Designing a minibinder against RimM

The target is ribosome maturation factor RimM from a Xanthomonadales bacterium.

Target sequence: MSESSATADTRWVALGRLGKTHGLAGWMWIRSDCDPADAIFQYQPLRARQGKQCMDVIWEQSQIHAKGMIAKISGIDSPEQAKLWTSAVLEIPRDALPDAGEDSWYWADLQGLRVIGVDGFDFGKIDHLFDTGGGTIMAVRRGGKERLVPFILDQVVKQVNIAEGLITVDWDPDF

Starting binder: MIIRFRLGNKEFEANLIDSRKTKDYEYPIVEYIQKLPSGRRLKLIFELERKDGEYEVLELFIQ

In silico complex, binder last:
Amino acid sequence: MSESSATADTRWVALGRLGKTHGLAGWMWIRSDCDPADAIFQYQPLRARQGKQCMDVIWEQSQIHAKGMIAKISGIDSPEQAKLWTSAVLEIPRDALPDAGEDSWYWADLQGLRVIGVDGFDFGKIDHLFDTGGGTIMAVRRGGKERLVPFILDQVVKQVNIAEGLITVDWDPDF
Amino acid sequence: MIIRFRLGNKEFEANLIDSRKTKDYEYPIVEYIQKLPSGRRLKLIFELERKDGEYEVLELFIQ
Repeated sequence: MSESSATADTRWVALGRLGKTHGLAGWMWIRSDCDPADAIFQYQPLRARQGKQCMDVIWEQSQIHAKGMIAKISGIDSPEQAKLWTSAVLEIPRDALPDAGEDSWYWADLQGLRVIGVDGFDFGKIDHLFDTGGGTIMAVRRGGKERLVPFILDQVVKQVNIAEGLITVDWDPDF
Repeated sequence: MIIRFRLGNKEFEANLIDSRKTKDYEYPIVEYIQKLPSGRRLKLIFELERKDGEYEVLELFIQ
């Protein structure tokens, strides 16, 4: 976090990535991390970031194909223009996201939280999350050690405290 | 019988307790029991799928 921002800094949350070009008119494949996947087309303001370059993303059209999603970004009208943005991260300001609802959290709000056992064991911080077919797993790192903790409310996750940056779990650190 | 499998980037071993079979695939079901700091014992049930020569967790249940 920047120390120059005693005021609220805009935090950007990754929602997906721009993929390869599709066709000759500037369409691109879209990798969405949203659920449902096509929700990425409803969020604004949205930007693409690749290294030091950024652009605002305004969707002109989108299509769902059997192999994934493609979309047309306003101002990107050729494969040459589109190619410059392949692998760019699609981002939204955190404060533009709607509330997640009762007992729900965005992964972006969970990443970086400290995970502490009910017995006080320090699991470290959430490095990333991933899904299995039945649920979400937290990959929690402390030093060079990674521990996997299922995100299952009540059974494993006892408390999520975003304001304190803390998650309390009842989980075996030797798992 | 002990099955080796992967969850994320970590490997585990657990006891085979069942399988779900289809015409083309067999999905081993393994049991992993742990004792939690609270004193609770959790039974983790993993359904596995074979991917690139290794078993990976397809689904996790807690009992």

Every structure and effect on binding described here comes from prediction, so treat each as a plausible guess rather than a measurement.

1. Q: The starting binder is our first working design. Its Ser38 hydrogen-bonds to target Asp170 through both side chain and backbone, and its Leu60 rests on target Pro150. What does S38N/L60S do?

A: The mutant comes out far behind in the prediction and has no reliable bound position. Disturbing a polar anchor while shrinking a hydrophobic contact may be too much, though the effects cannot be separated.

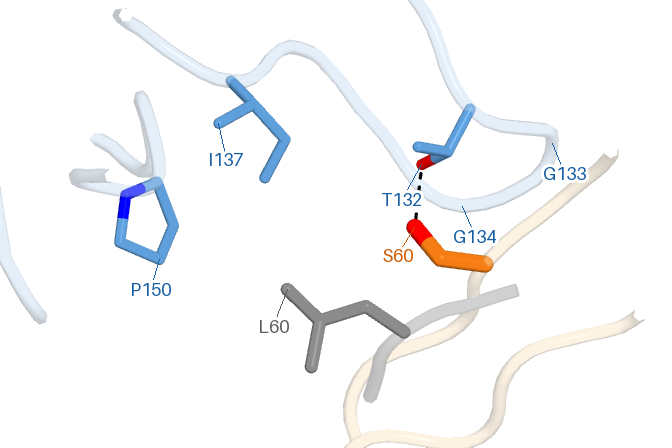
L60S beside target Gly133, Ile137 and Pro150, with the old side chain gray, the new one orange and the target's residues blue. Each close-up shows one of several predicted models, with close polar atoms joined by dashes; the text goes by what most predictions agree on, which may be fewer bonds.

2. Q: Binder Tyr32 and Phe46 both lie against target Phe175, the last residue of its chain. How does Y32N/F46Y fare?

A: It finishes about level in the prediction, and the working design stays. Asn32 makes no lasting target contact and Tyr46 only grazes Phe175, while binder Gln34 now packs against that ring. This may compensate, and neither original aromatic seems essential.

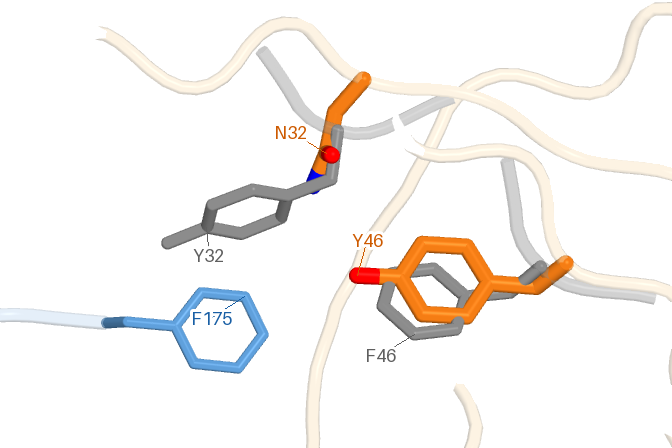
Y32N/F46Y around target Phe175.

3. Q: Pro37, in a binder loop, sits against target Asp119 and Trp171. What follows from P37R?

A: It is predicted to destabilize the complex. Arg37 forms a salt bridge with Asp119 and touches target Trp171, Asp172 and Pro173, but binder Leu42 loses Trp171. Proline's rigidity may be worth more to this loop than an added charge pair.

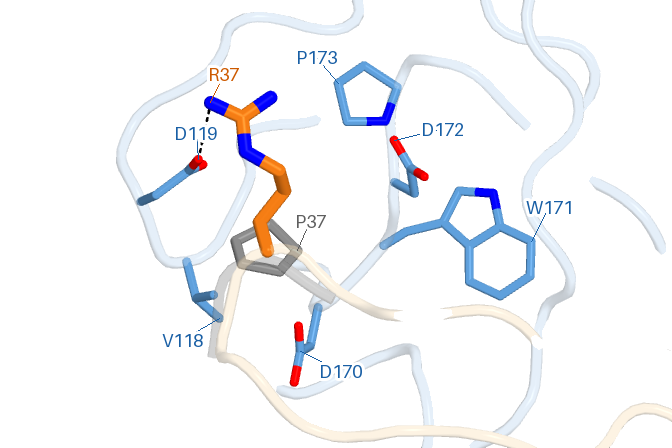
P37R near target Asp119, Trp171, Asp172 and Pro173.

4. Q: Binder Ser38 bonds to target Asp170, and binder Leu44 packs against target Trp171 and Phe175. What happens with S38P/L44R?

A: This mutant falls far behind, with no dependable placement in the prediction. Proline has neither serine's hydroxyl nor a backbone NH to offer Asp170, and arginine brings a charge into a hydrophobic contact. Either could be responsible.

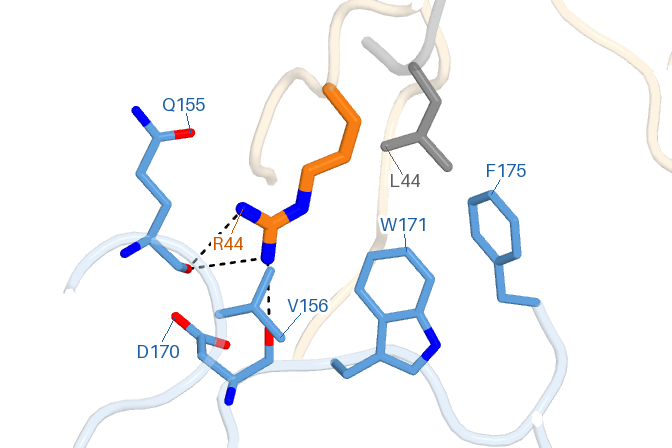
L44R near target Trp171 and Phe175.

5. Q: S38N/E59L changes the binder serine that bonds to target Asp170 and the glutamate that lies against target Gly133. Where does it land?

A: It comes out behind in the prediction. Leu59 still touches Gly133, but Asn38 has no steady partner and binder Pro37 loses target Trp171. Asparagine probably cannot reproduce serine's close fit to Asp170, although the substitution at 59 may share the blame.

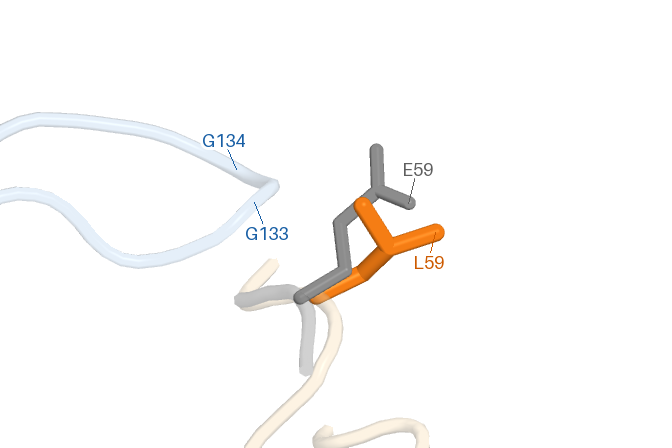
E59L beside target Gly133 and Gly134.

6. Q: Binder Gln34 packs on target Trp171 and hydrogen-bonds to the backbone of target Asp172. What is the effect of Q34M?

A: It is predicted to stabilize the complex, and the mutant becomes the working design. Met34 gives up the hydrogen bond and packs against Trp171, Asp172 and Phe175. A flexible, nonpolar side chain probably suits these aromatic rings better than a polar amide does.

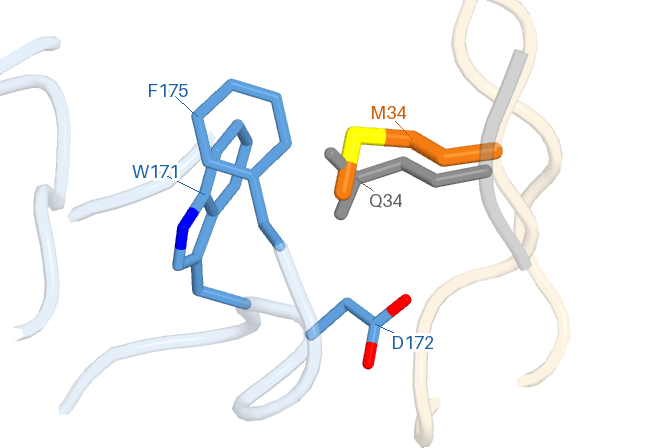
Q34M with target Trp171, Asp172 and Phe175.

7. Q: Binder Lys10 hydrogen-bonds to the backbone of target Glu146 and Phe175 and leans on target Leu148, while binder Glu59 touches target Gly133. How does K10Y/E59F compare?

A: The prediction puts it behind the working design. Tyr10 bonds to Glu146 and keeps Leu148 but loses Phe175, and Phe59 spreads over target Gly133 and Gly134. Lysine's positive charge may suit this acidic neighborhood, though the cost could also lie at 59.

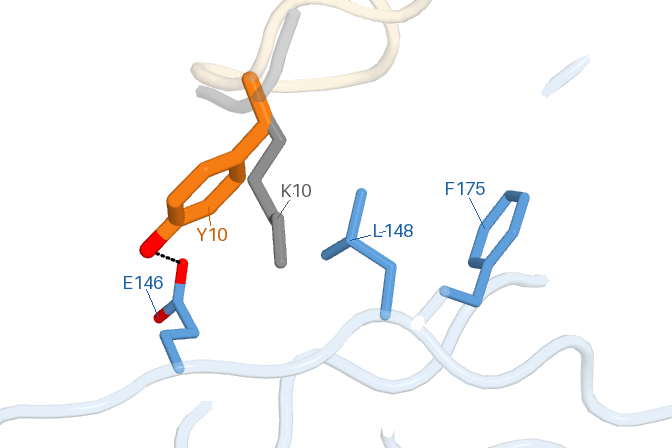
K10Y among target Glu146, Leu148 and Phe175.

8. Q: Binder Arg50 has no consistent target contact, and binder Leu60 rests on target Pro150. What comes of R50K/L60F?

A: Predicted stability is about unchanged, so neither substitution is kept. Lys50 also stays clear of the target, while Phe60 reaches target Thr132, Gly134, Gly135 and Ile137 as well as Pro150. There seems to be room for a ring here, but the wider contact brings no evident gain.

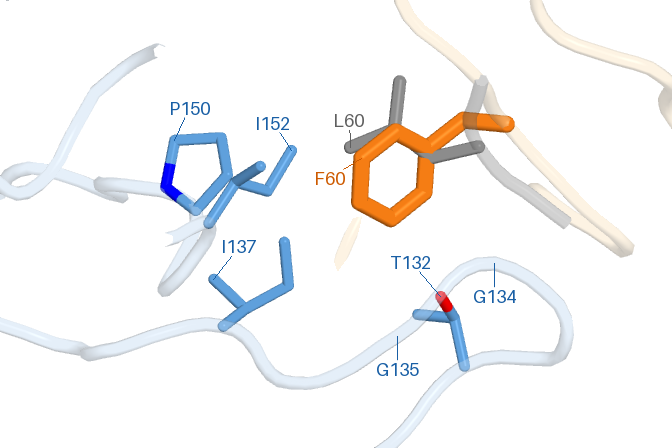
L60F with target Thr132, Gly134, Gly135, Ile137 and Pro150.

9. Q: Binder Leu7 packs against a hydrophobic patch formed by target Phe130, Ile137 and Leu148. What does L7S do?

A: The substitution is predicted to destabilize the complex. Ser7 touches only target Phe175, and binder Lys10 loses both Leu148 and its bond to Phe175. Binder Phe5 takes up contact with Phe175 as binder Leu44 lets go. Serine is probably too small and polar to cover the patch.

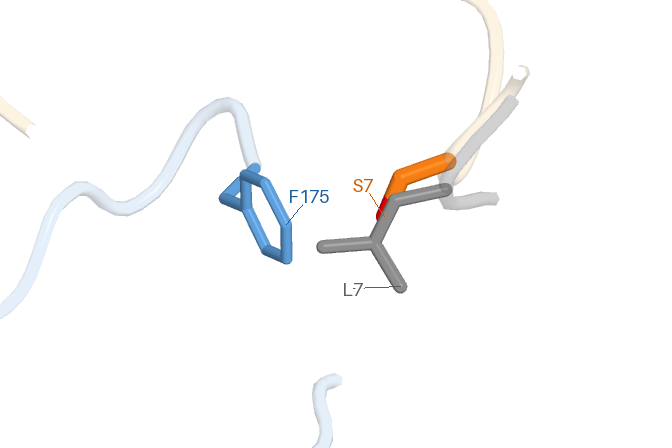
L7S near target Phe175, with the old binder laid onto the new pose.

10. Q: L7Y/K35E replaces that same binder leucine, on target Phe130, Ile137 and Leu148, along with a lysine that just brushes target Asp172. What is the result?

A: It comes out far behind in the prediction, with no trustworthy binding arrangement. Tyrosine's ring or hydroxyl may fit poorly in these surroundings, and Glu35 could repel Asp172. The pair does not reveal which matters more.

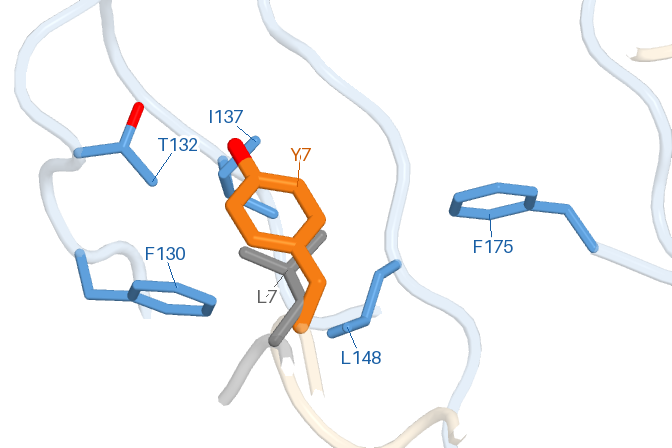
L7Y near target Phe130, Ile137, Leu148 and Phe175, with the mutant laid onto the earlier design's pose.

11. Q: Binder Leu36 lies against target Asp170 and Trp171. How does L36N fare?

A: This mutant ends up behind in the prediction. Asn36 hydrogen-bonds to Asp170 but no longer packs on Trp171, and binder Arg40 loses its salt bridge to Asp170. The new bond seems to come at the expense of more useful interactions.

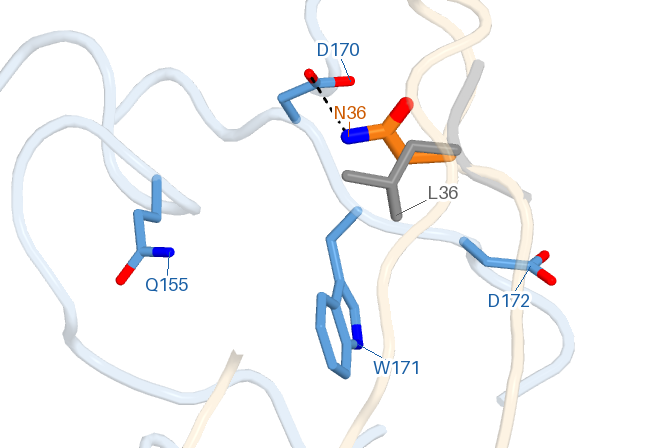
L36N next to target Asp170 and Trp171.

12. Q: Binder Glu59 sits against target Gly133, next to a backbone hydrogen bond between that glycine and binder Leu58. What happens with E59R?

A: A less stable complex is predicted. Arg59 merely skims target Thr132, Gly133 and Gly134. Every mutant replacing Glu59 so far has come out behind, but the contacts do not explain why.

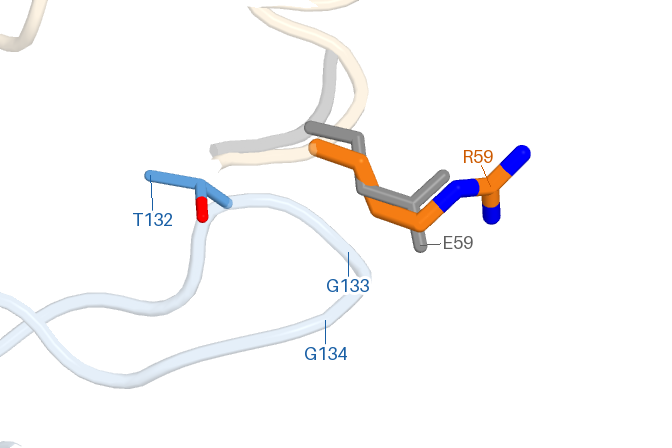
E59R beside target Thr132, Gly133 and Gly134.

13. Q: Binder Leu7 covers target Phe130, Ile137 and Leu148, and binder Phe12 packs on target Leu148 and Phe175. What does L7W/F12A do?

A: It comes out ahead in the prediction and becomes the working design, with Met34 retained. Trp7 packs on Leu148 and Phe175, and Ala12 still touches Phe175. Binder Lys10 leaves Leu148, packs on Phe175 and adds a bond to the backbone of target Asp174. Trp7 takes over the partners of Phe12, so alanine may make room for it, room that Tyr7 lacked in mutant 10. Neither substitution is tested alone, so the credit belongs to the pair.

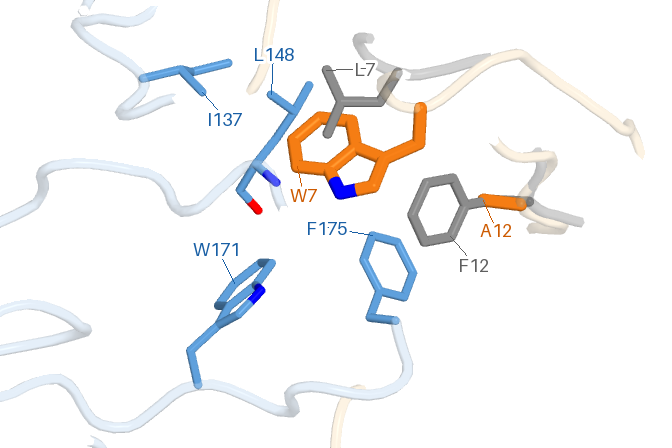
L7W/F12A with target Ile137, Leu148, Trp171 and Phe175, the old binder laid onto the new pose.

14. Q: Asn9, in a binder loop, only grazes target Glu146. What is the effect of N9E?

A: The prediction is close to a tie, and Asn9 stays. Glu9 forms a salt bridge with target Arg141 but also presses against the negatively charged Glu146. Attraction and repulsion may roughly cancel.

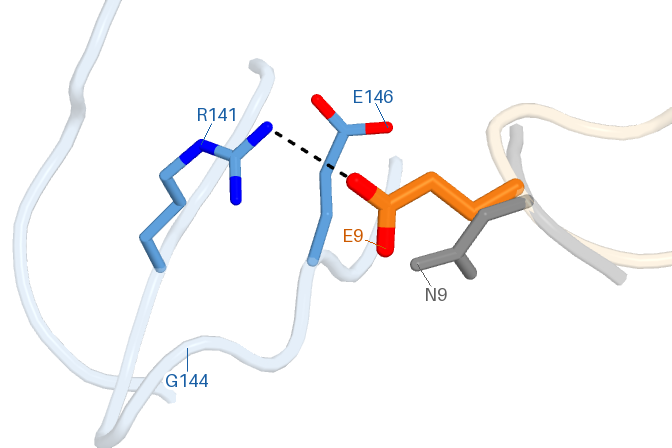
N9E near target Arg141 and Glu146.

15. Q: Binder Leu36 now packs on target Asp170 alone, and binder Phe61 makes no lasting target contact. How does L36F/F61A compare?

A: It is predicted to destabilize the complex greatly. Phe36 touches Asp170 and target Trp171, but binder Pro37 loses target Asp119 and Trp171, and the backbone of binder Ser38 no longer bonds to Asp170. The ring may push this loop out of place, while removing Phe61 could weaken the binder's own fold.

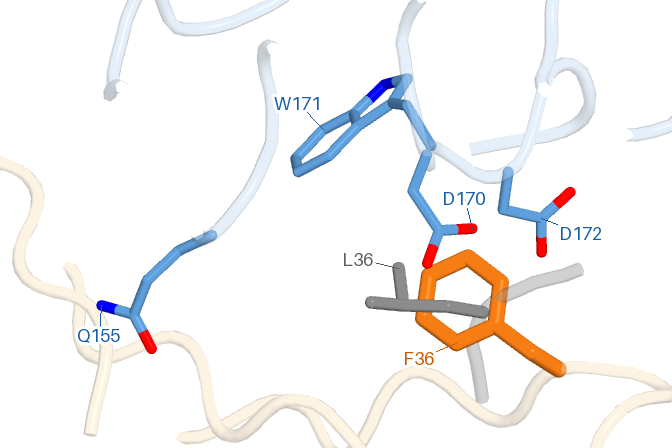
L36F next to target Asp170 and Trp171.

16. Q: Binder Pro37 touches target Asp119, Asp170 and Trp171. Binder Arg40, though close to the like charge of target Lys158, forms a salt bridge with Asp170 and bonds to the backbone of target Gln155. What follows from P37R/R40N?

A: The mutant trails far behind in the prediction. Arg37 pairs with Asp119 and bonds to Asp170 through its backbone, but Asn40 hardly reaches Lys158 or Asp170, and binder Ile62 loses Gln155. P37R alone cost less in an earlier design, which suggests that losing Arg40 adds to the damage.

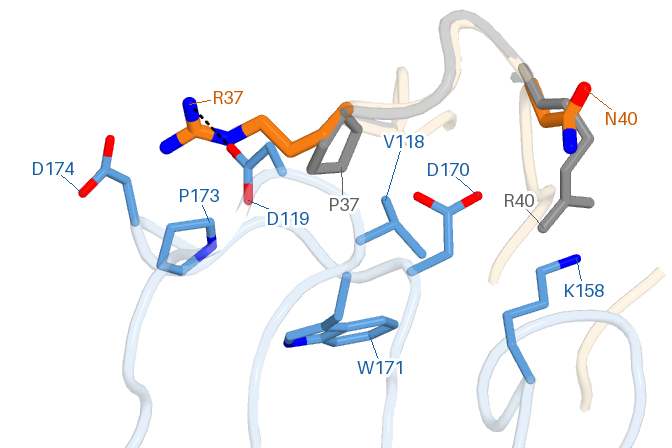
P37R/R40N among target Asp119, Lys158, Asp170 and Pro173.

17. Q: Binder Arg40 engages target Gln155 and Asp170, and binder Leu44 packs on target Trp171. Where does R40E/L44K land?

A: It comes out far behind, and the prediction finds no convincing pose. Glu40 might attract target Lys158, but it would also face Asp170 with a like charge. Lys44 puts a charge in a hydrophobic spot, as Arg44 did in mutant 4. Both are plausible causes, and neither is isolated.

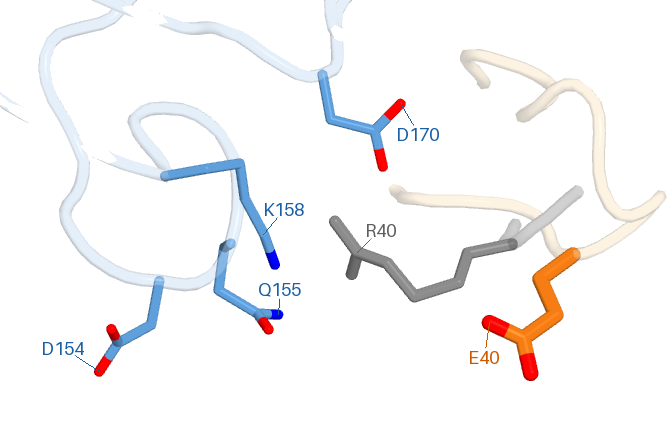
R40E near target Gln155, Lys158 and Asp170, with the mutant laid onto the earlier design's pose.

18. Q: Binder Met34 packs against target Trp171, Asp172 and Phe175. What does M34K do?

A: It is predicted to destabilize the complex severely, leaving the binder's position uncertain. Lysine is long and flexible like methionine, but its charge is probably costly to bury against the rings, even with Asp172 nearby. The order methionine, glutamine, lysine suggests that this site favors less polar side chains.

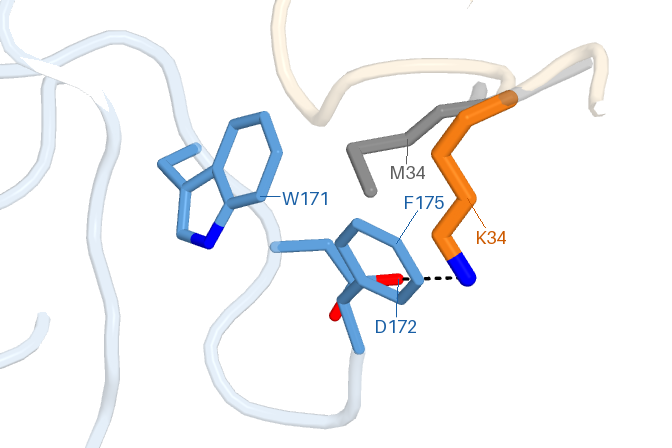
M34K with target Trp171, Asp172 and Phe175.

The best design overall carries L7W/F12A/Q34M. It comes out far ahead of the starting binder, and its interface is predicted with confidence.

Final binder: MIIRFRWGNKEAEANLIDSRKTKDYEYPIVEYIMKLPSGRRLKLIFELERKDGEYEVLELFIQ

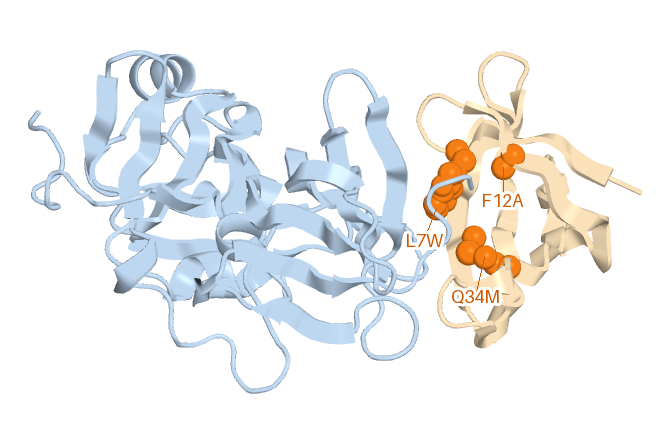
The whole final complex, with the target pale blue, the binder pale orange and the side chains that differ from the start as orange spheres.

What does RimM want from a binder? The predictions favor nonpolar packing around target Trp171 and Phe175, supplied by binder Met34 and Leu44. They also favor Trp7, paired with the small Ala12, against target Leu148 and Phe175, while binder Lys10 bonds to the backbone of the target's tail. Binder Tyr32 and Phe46 touch Phe175 too but appear more replaceable.

At target Asp170, the predictions favor a precisely fitted binder loop: nonpolar leucine at 36, rigid proline at 37, serine's small hydroxyl at 38 and positive arginine at 40. Along the binder's last strand, Leu58 makes a backbone bond to target Gly133, Glu59 is best left alone, and either leucine or phenylalanine at 60 can cover target Pro150.

The predictions argue against lysine at binder position 34, serine at 7 and asparagine at 36. On the weaker evidence of paired substitutions, they also discourage a positive charge at 44, a bulky ring at 36 and replacing Ser38 or Arg40. A new salt bridge or hydrogen bond offers little predicted benefit when it displaces existing interactions or sits beside a like charge.